The target is a DUF3240 domain-containing protein from a Gammaproteobacteria bacterium.

Target sequence: MNDTEALVTLNVPPDLEEQIVDWLLAREDGTGFTSFPVYGHSTSHAGLSPTEQVTGRQRRQQFQIQIRADNVNAFIDNVRQSFGAAGIHYWVLPLTLGGHLAAPT

Starting nanobody, numbered sequentially: DVQLQESGGGLVQAGGSLRLSCAASGSIDDFHLLGWWRQAPGKEREFVARIFGGRNVYLADSVKGRFTISIDSAENTLALQMNRLKPEDTAVYYCFANSKGGYWGQGTQVTVSS

Structure prediction before any mutation:
């Protein structure tokens, strides 16, 4: 109960991928993350290159960061201050459970 | 508590240069992200340049080839060298430092006349 965690997802334009990795790795709180490429699909052409408009999809990088629930607002505020107005979308999901699978005792 | 203070702004003719400095009250090397943002009247604050760990530099497309960001550890300052200035560079420029939280300077006005 008191170890409630959440999953923060950042959906990031490709040209910010390396910067987000650098930023996350520099954090000293031991926060781990995973990332994977995705395609965004939209009927709006805002922010799409001519090639993306032809293919009908936009390549993006998605990051998943497991954070204590009580730290989520501060984390999002820190991302906004560092990378605001850069086309990052985010959402947060509560975690029912999460952890590292240790050896059986 | 960290305070950031910008200096070096002013009025310059188009094509000219300015060098902005940002002095920190604590050690500037304690921040993993340092950067510059700017805000023109009636517009949102926009990214200009950032540097990670004193080595990985990123610049907004609109300033690439014209602006340079650097750290002077001996003077404990962050700098922005701005060359070939254009009227559209006119804005208040803010120093930003980030570690566990973010710190902003008060801003320095840069005005580029045609």
């Amino acid at each position: 109960m008191n170890d409630t965690e959440a999953l923060v997802t950042l959906n990031v334009p490709p040209d910010l991928e390396e910067q987000i990795v650098d930023w996350l790795l520099a954090r000293e709180d031991g926060t781990g993350f995973t990332s994977f490429p995705v395609y965004g699909h939209s009927t709006s052409h805002a922010g799409l290159s001519p090639t993306e408009q032809v293919t009908g999809r936009q390549r993006r990088q998605q990051f998943q960061i497991q954070i204590r629930a009580d730290n989520v607002n501060a984390f999002i505020d820190n991302v906004r201050q560092s990378f605001g107005a850069a086309g990052i979308h985010y959402w947060v999901l509560p975690l029912t459970l999460g952890g590292h699978l240790a050896a059986p005792t | 508590d960290v305070q950031l203070q910008e200096s070096g702004g002013g009025l310059v003719q188009a094509g000219g240069s300015l060098r902005l400095s940002c002095a920190a009250s604590g050690s500037i090397d304690d921040f993993h992200l340092l950067g510059w943002w700017r805000q023109a009247p009636g517009k949102e604050r926009e990214f200009v340049a950032r540097i990670f760990g004193g080595r990985n530099v990123y610049l907004a497309d609109s300033v690439k080839g014209r602006f340079t960001i650097s750290i002077d550890s001996a003077e404990n300052t962050l700098a922005l060298q701005m060359n070939r200035l254009k009227p559209e560079d006119t804005a208040v420029y803010y120093c930003f430092a980030n570690s566990k939280g973010g710190y902003w300077g008060q801003g320095t006005q840069v005005t580029v006349s045609s």

All structures and binding effects described here are computed predictions, and none has been measured.

What happens when the nanobody takes L33I in CDR1 and S99G in CDR3?

Result: The variant scores below the starting design, which remains the current lead. Leu33 rests against the target's Ser82, while Ser99 only grazes target Asn78. Isoleucine branches closer to the backbone and glycine loosens a loop, but the variant has no reliable pose to show whether either effect matters.

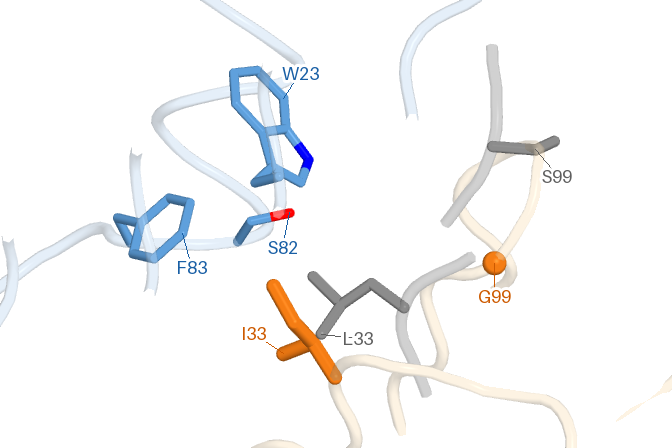
L33I and S99G are shown with old side chains in gray, new ones in orange, and target Trp23, Ser82 and Phe83 in blue. In every panel, a dashed line is a polar contact in that particular model; only those that persist from model to model count as bonds in the text.

How does L33H fare alongside R50G in CDR2?

Result: This pair is computed to be unfavorable. In the lead, Arg50 hydrogen-bonds to the target's Gln19 and Ser82 backbone and lies against its Phe83. Glycine has no side chain to do that work, a likely cost, although the more polar histidine at 33 may also contribute.

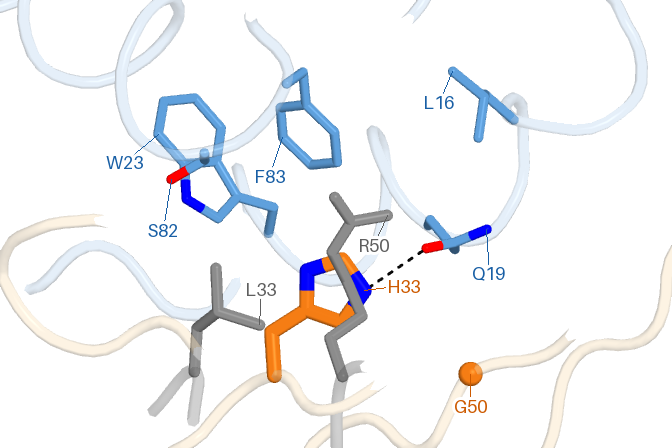
L33H and R50G appear with target Gln19, Trp23, Ser82 and Phe83.

What about Y58Q in CDR2 with G101A in CDR3?

Result: The variant scores below the lead. Tyr58 lies against the target's Glu18 and Gln19 and hydrogen-bonds to its Asp22, whereas Gly101 merely brushes target Asn78. Glutamine can hydrogen-bond but lacks the ring's broad surface. Lost packing is one possible cause, though the new pose is uncertain.

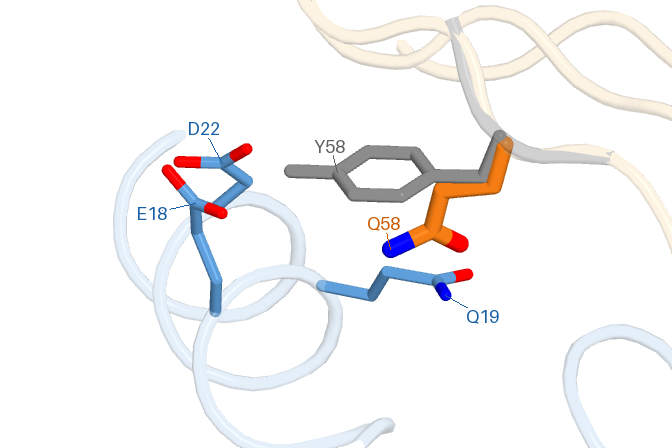
Y58Q is laid onto the earlier pose beside target Glu18, Gln19 and Asp22.

What do L33Y, F52Y and S99N, one in each CDR, do together?

Result: They are computed to be unfavorable. The lead's Phe52 sits against target Gln19, Asp22 and Trp23, and Leu33 against target Ser82. Tyrosines need more room at both sites and might crowd them, but the variant cannot be placed well enough to tell.

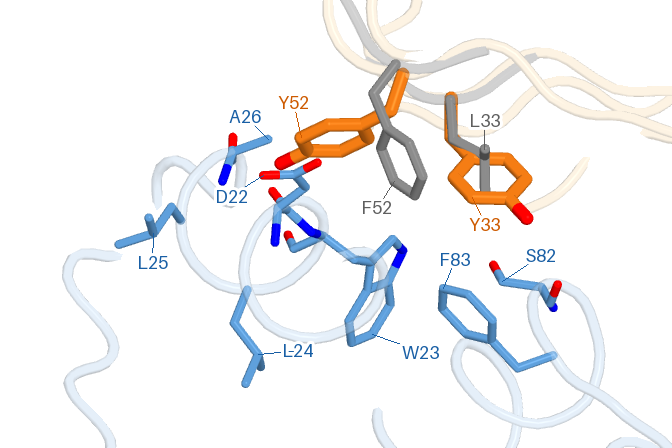
F52Y and L33Y are overlaid on the earlier pose with target Asp22, Trp23, Ser82 and Phe83.

How does the design respond to V57T in CDR2 plus K100R and G101R in CDR3?

Result: This variant scores above the starting design and becomes the current lead. Position 57 makes no lasting contact before or after. Arg100 keeps the backbone hydrogen bond to target Asn78 but sits near the like-charged target Arg27, and Arg101 only skims that same asparagine. The binder's Ser99 gains a backbone bond to target Asn78, while Leu33 loses touch with target Ser82. These mixed changes do not clearly explain the gain.

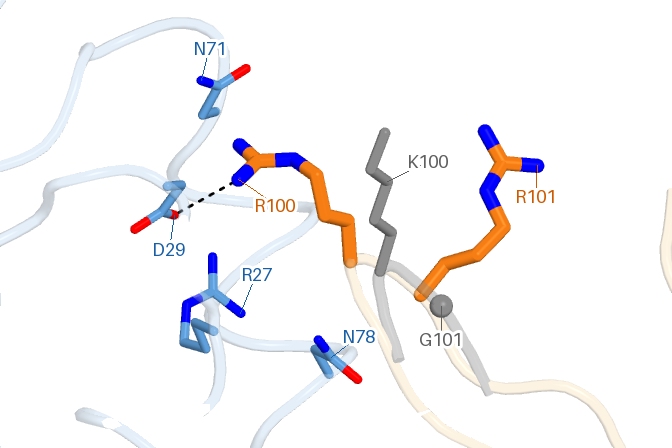
K100R and G101R are drawn with target Arg27, Asp29, Asn71 and Asn78.

What follows from N98S and G102N, both in CDR3?

Result: The pair is computed to be favorable and is carried forward. Asn98 hydrogen-bonds to target Trp23, Asn78 and Ser82; the shorter Ser98 bonds to target Trp23 and Arg27. Where Gly102 hardly reaches the surface, Asn102 hydrogen-bonds to target Arg27, Asn78 and Gln81. An amide both donates and accepts hydrogen bonds, which plausibly suits this polar patch.

The pose also shifts. The binder's Leu33 now meets target Ser82 and Phe83, and framework Trp37 meets target Gln81, while CDR2 gives up some contacts with target Gln19, Asp22 and Trp23. In this new lead, Arg100 and Arg101 form salt bridges with target Glu28.

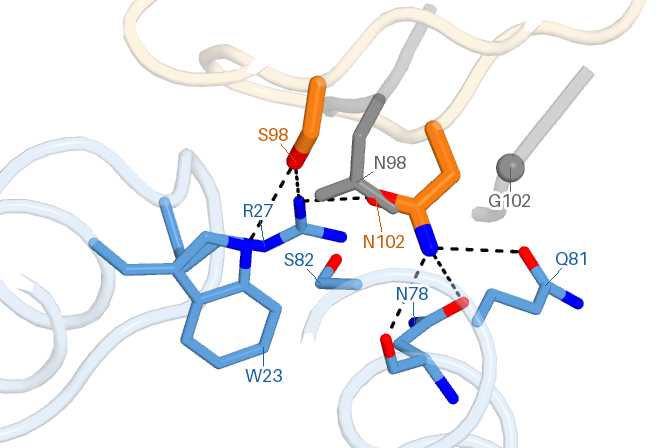
G102N and N98S are shown among target Trp23, Arg27, Asn78, Gln81 and Ser82.

What if those arginines are exchanged through R100I and R101G?

Result: The variant scores far below the current lead. Neither replacement keeps a steady contact, so the salt bridges and packing with target Glu28 disappear. The pose moves, and the binder's Ser98 and Arg50 lose their bonds to target Arg27 and Gly84, respectively. Positive charge here probably helps anchor the wider interface.

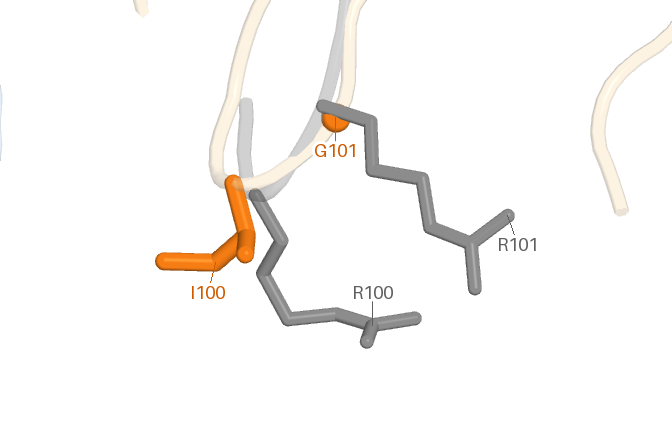
R100I and R101G are shown with the old binder laid onto the new pose and no target residue close enough to draw.

Where do F52S, S98F and R101Y leave the design?

Result: Together they are computed to be strongly unfavorable, and no dependable pose emerges. Ser52 lacks the ring that meets target Gln19, Phe98 lacks a hydroxyl for target Trp23 and Arg27, and Tyr101 has no charge to pair with target Glu28. Any of these could be responsible.

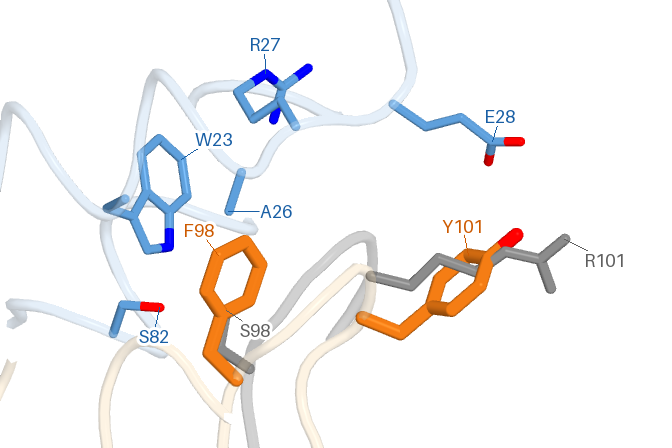
S98F and R101Y appear with target Trp23, Arg27, Glu28 and Ser82.

How do the CDR3 substitutions F96L and R101A compare with the lead?

Result: They score far below it. Phe96 presses against target Gln81 and Ser82, and leucine would offer a smaller, less flat surface. Alanine again removes a salt bridge to target Glu28, a recurring suspect, though never tested alone.

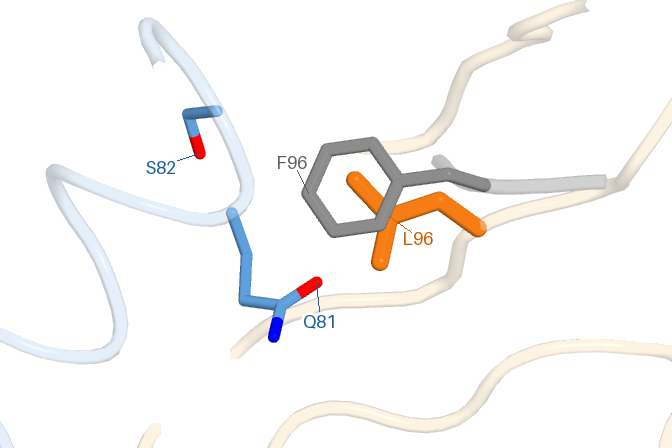
F96L is drawn beside target Gln81 and Ser82.

What is the effect of combining Y58E, F96Y and N102Y?

Result: The combination is computed to be highly unfavorable. Tyr58 by now only grazes target Leu16 and Gln19, but Asn102 is central to the bonds with target Arg27, Asn78 and Gln81. A bulky tyrosine is unlikely to reproduce that geometry. With the pose unresolved, the added hydroxyl at 96 and charge at 58 remain suspects too.

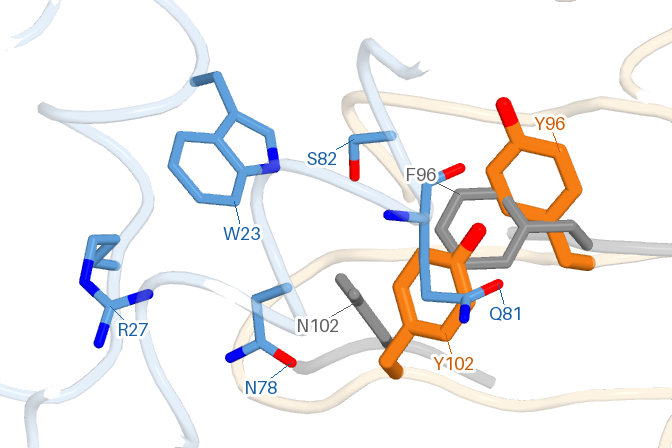
N102Y and F96Y are shown with target Arg27, Asn78, Gln81 and Ser82.

What comes of L33H, R50D and S99M?

Result: This variant falls far below the lead. Arg50 donates hydrogen bonds to the target backbone at Ser82 and Gly84, which a short, negative aspartate cannot do. Histidine may also suit target Phe83 less well than leucine does. Ser99 bonds to target Arg27 through its backbone, so methionine's role is unclear.

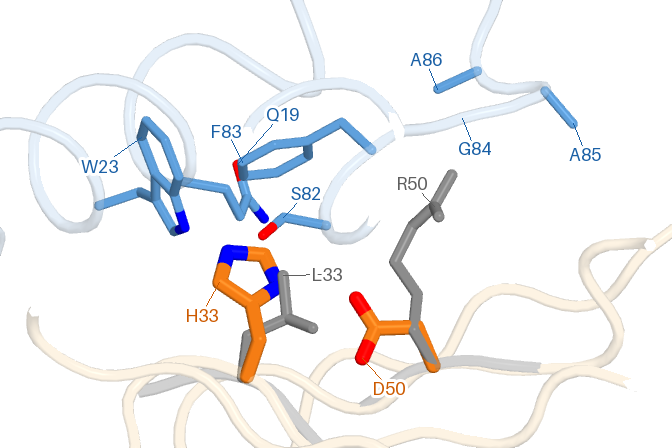
R50D and L33H are laid onto the earlier pose with target Trp23, Ser82, Phe83 and Gly84.

How does CDR3 fare with R100Y and N102H?

Result: The pair is computed to be strongly unfavorable. Tyrosine cannot replace Arg100's salt bridge to target Glu28. Histidine is polar, but presents its donors and acceptors differently from Asn102 and may fit target Arg27, Asn78 and Gln81 poorly. No trustworthy pose is available to check this.

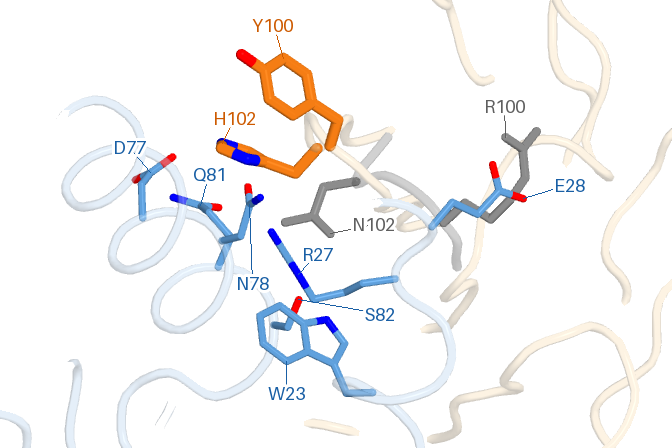
N102H and R100Y appear among target Arg27, Glu28, Asn78 and Gln81.

What happens when Y58E is paired with S99I?

Result: The variant scores far below the lead. The existing contacts explain little, since Tyr58 is peripheral and Ser99 bonds through its backbone. Glutamate might be repelled by the target's acidic residues around Asp15, or branched isoleucine might distort CDR3.

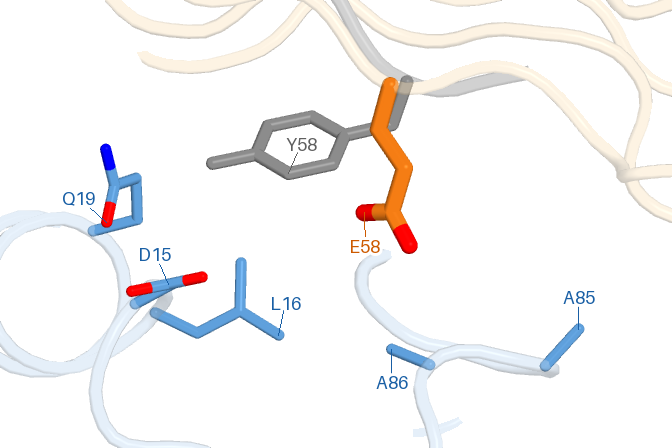
Y58E is drawn with target Asp15, Leu16 and Gln19.

And what of G54S and Y58H in CDR2, together with S99G?

Result: The set is computed to be favorable and becomes the current lead. Position 54 stays off the target, and His58 makes no steady contact where tyrosine only grazed. Gly99 retains the backbone bond to target Arg27, and the neighboring Ser98 gains a hydrogen bond to target Ser82. Glycine may let the loop settle, but its effect is not isolated, and it also appeared in an unfavorable pair on the starting design.

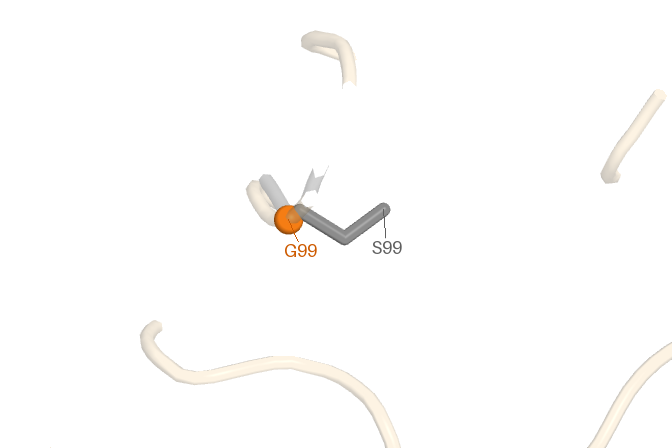
S99G is shown with no target residue near enough to draw.

What do L33Y, R50G and N102D bring?

Result: They score far below the new lead, with no reliable placement. Glycine again removes Arg50's reach to the target backbone, and tyrosine may crowd target Ser82 and Phe83. Aspartate resembles Asn102 in shape but lacks its side-chain donor, which could disrupt bonding around target Asn78.

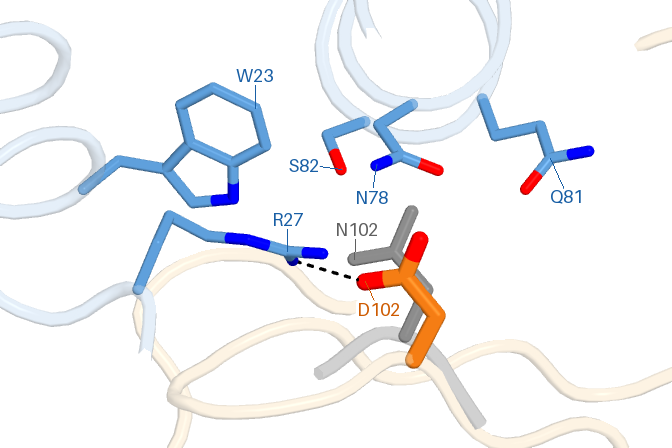
N102D appears with target Arg27, Asn78 and Gln81.

How does CDR2 respond to R50Y and F52P?

Result: These substitutions are computed to be highly unfavorable. In the lead, Phe52 nestles against target Leu16, Gln19 and Phe83, the last of which also touches the binder's Arg50. Proline removes the aromatic surface and constrains the backbone, while tyrosine probably cannot copy arginine's hydrogen bonds.

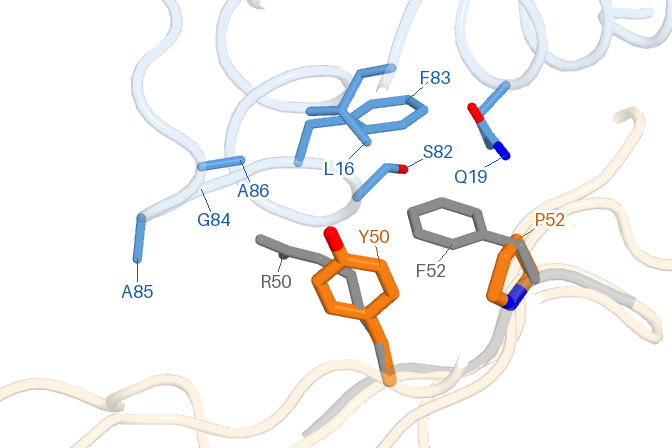
R50Y and F52P are overlaid on the earlier pose with target Leu16, Gln19, Phe83 and Gly84.

What do H32E and L33I do in CDR1?

Result: The variant scores above the lead and replaces it. His32 contacts target Ala26, whereas Glu32 also lies against target Asp22 and Trp23, despite sharing the aspartate's negative charge. Ile33 keeps leucine's contacts with target Ser82 and Phe83 and adds target Trp23. Broader packing may outweigh the repulsion. L33I and S99G, unfavorable together at the outset, are now both present, suggesting that their value depends on the surrounding sequence and pose.

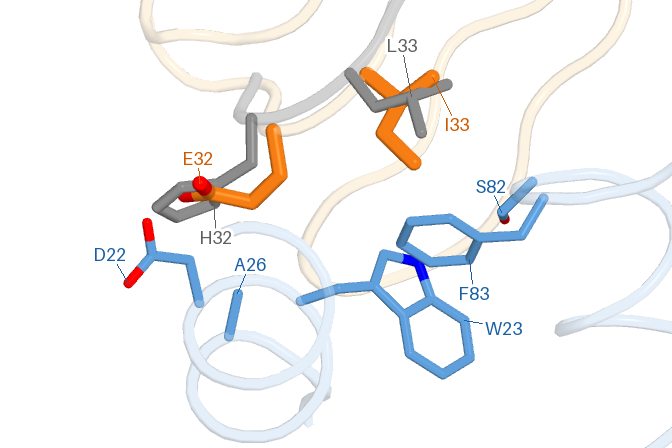
H32E and L33I are shown with target Asp22, Trp23, Ala26, Ser82 and Phe83.

This last variant is the best overall, scoring far above the start with a confidently predicted interface. It carries H32E, L33I, G54S, V57T, Y58H, N98S, S99G, K100R, G101R and G102N.

Final sequence: DVQLQESGGGLVQAGGSLRLSCAASGSIDDFEILGWWRQAPGKEREFVARIFGSRNTHLADSVKGRFTISIDSAENTLALQMNRLKPEDTAVYYCFASGRRNYWGQGTQVTVSS

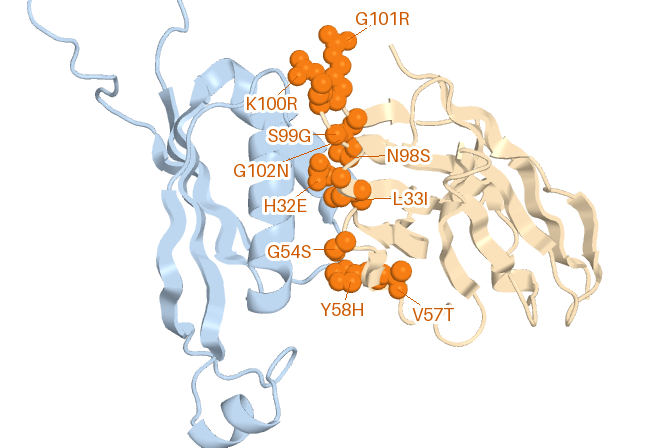
The whole final complex shows the target in pale blue and the binder in pale orange, with side chains that differ from the start as orange spheres.

For this target, the predictions favor a CDR3 that combines positive charge with compact polar side chains: arginines at 100 and 101 for target Glu28, serine at 98 for target Trp23, Arg27 and Ser82, and asparagine at 102 for target Arg27, Asn78 and Gln81. A small residue at 99 suffices, since its backbone makes the bond.

Around the target's Gln81 to Ala85, they favor the binder's Arg50 as a donor to the backbone, surrounded by aliphatic Ile33, aromatic Phe52 and Phe96, and framework Trp37, Phe47 and Trp104. Binder positions 54 and 57 appear more permissive.

Because the substitutions always come in groups, the cautions for single positions are inferences. The predictions disfavor variants that remove the arginines at 50, 100 or 101, put rings at 33, 98 or 102, replace the phenylalanines at 52 or 96, enlarge residue 99, or place an acid at 50, 58 or 102.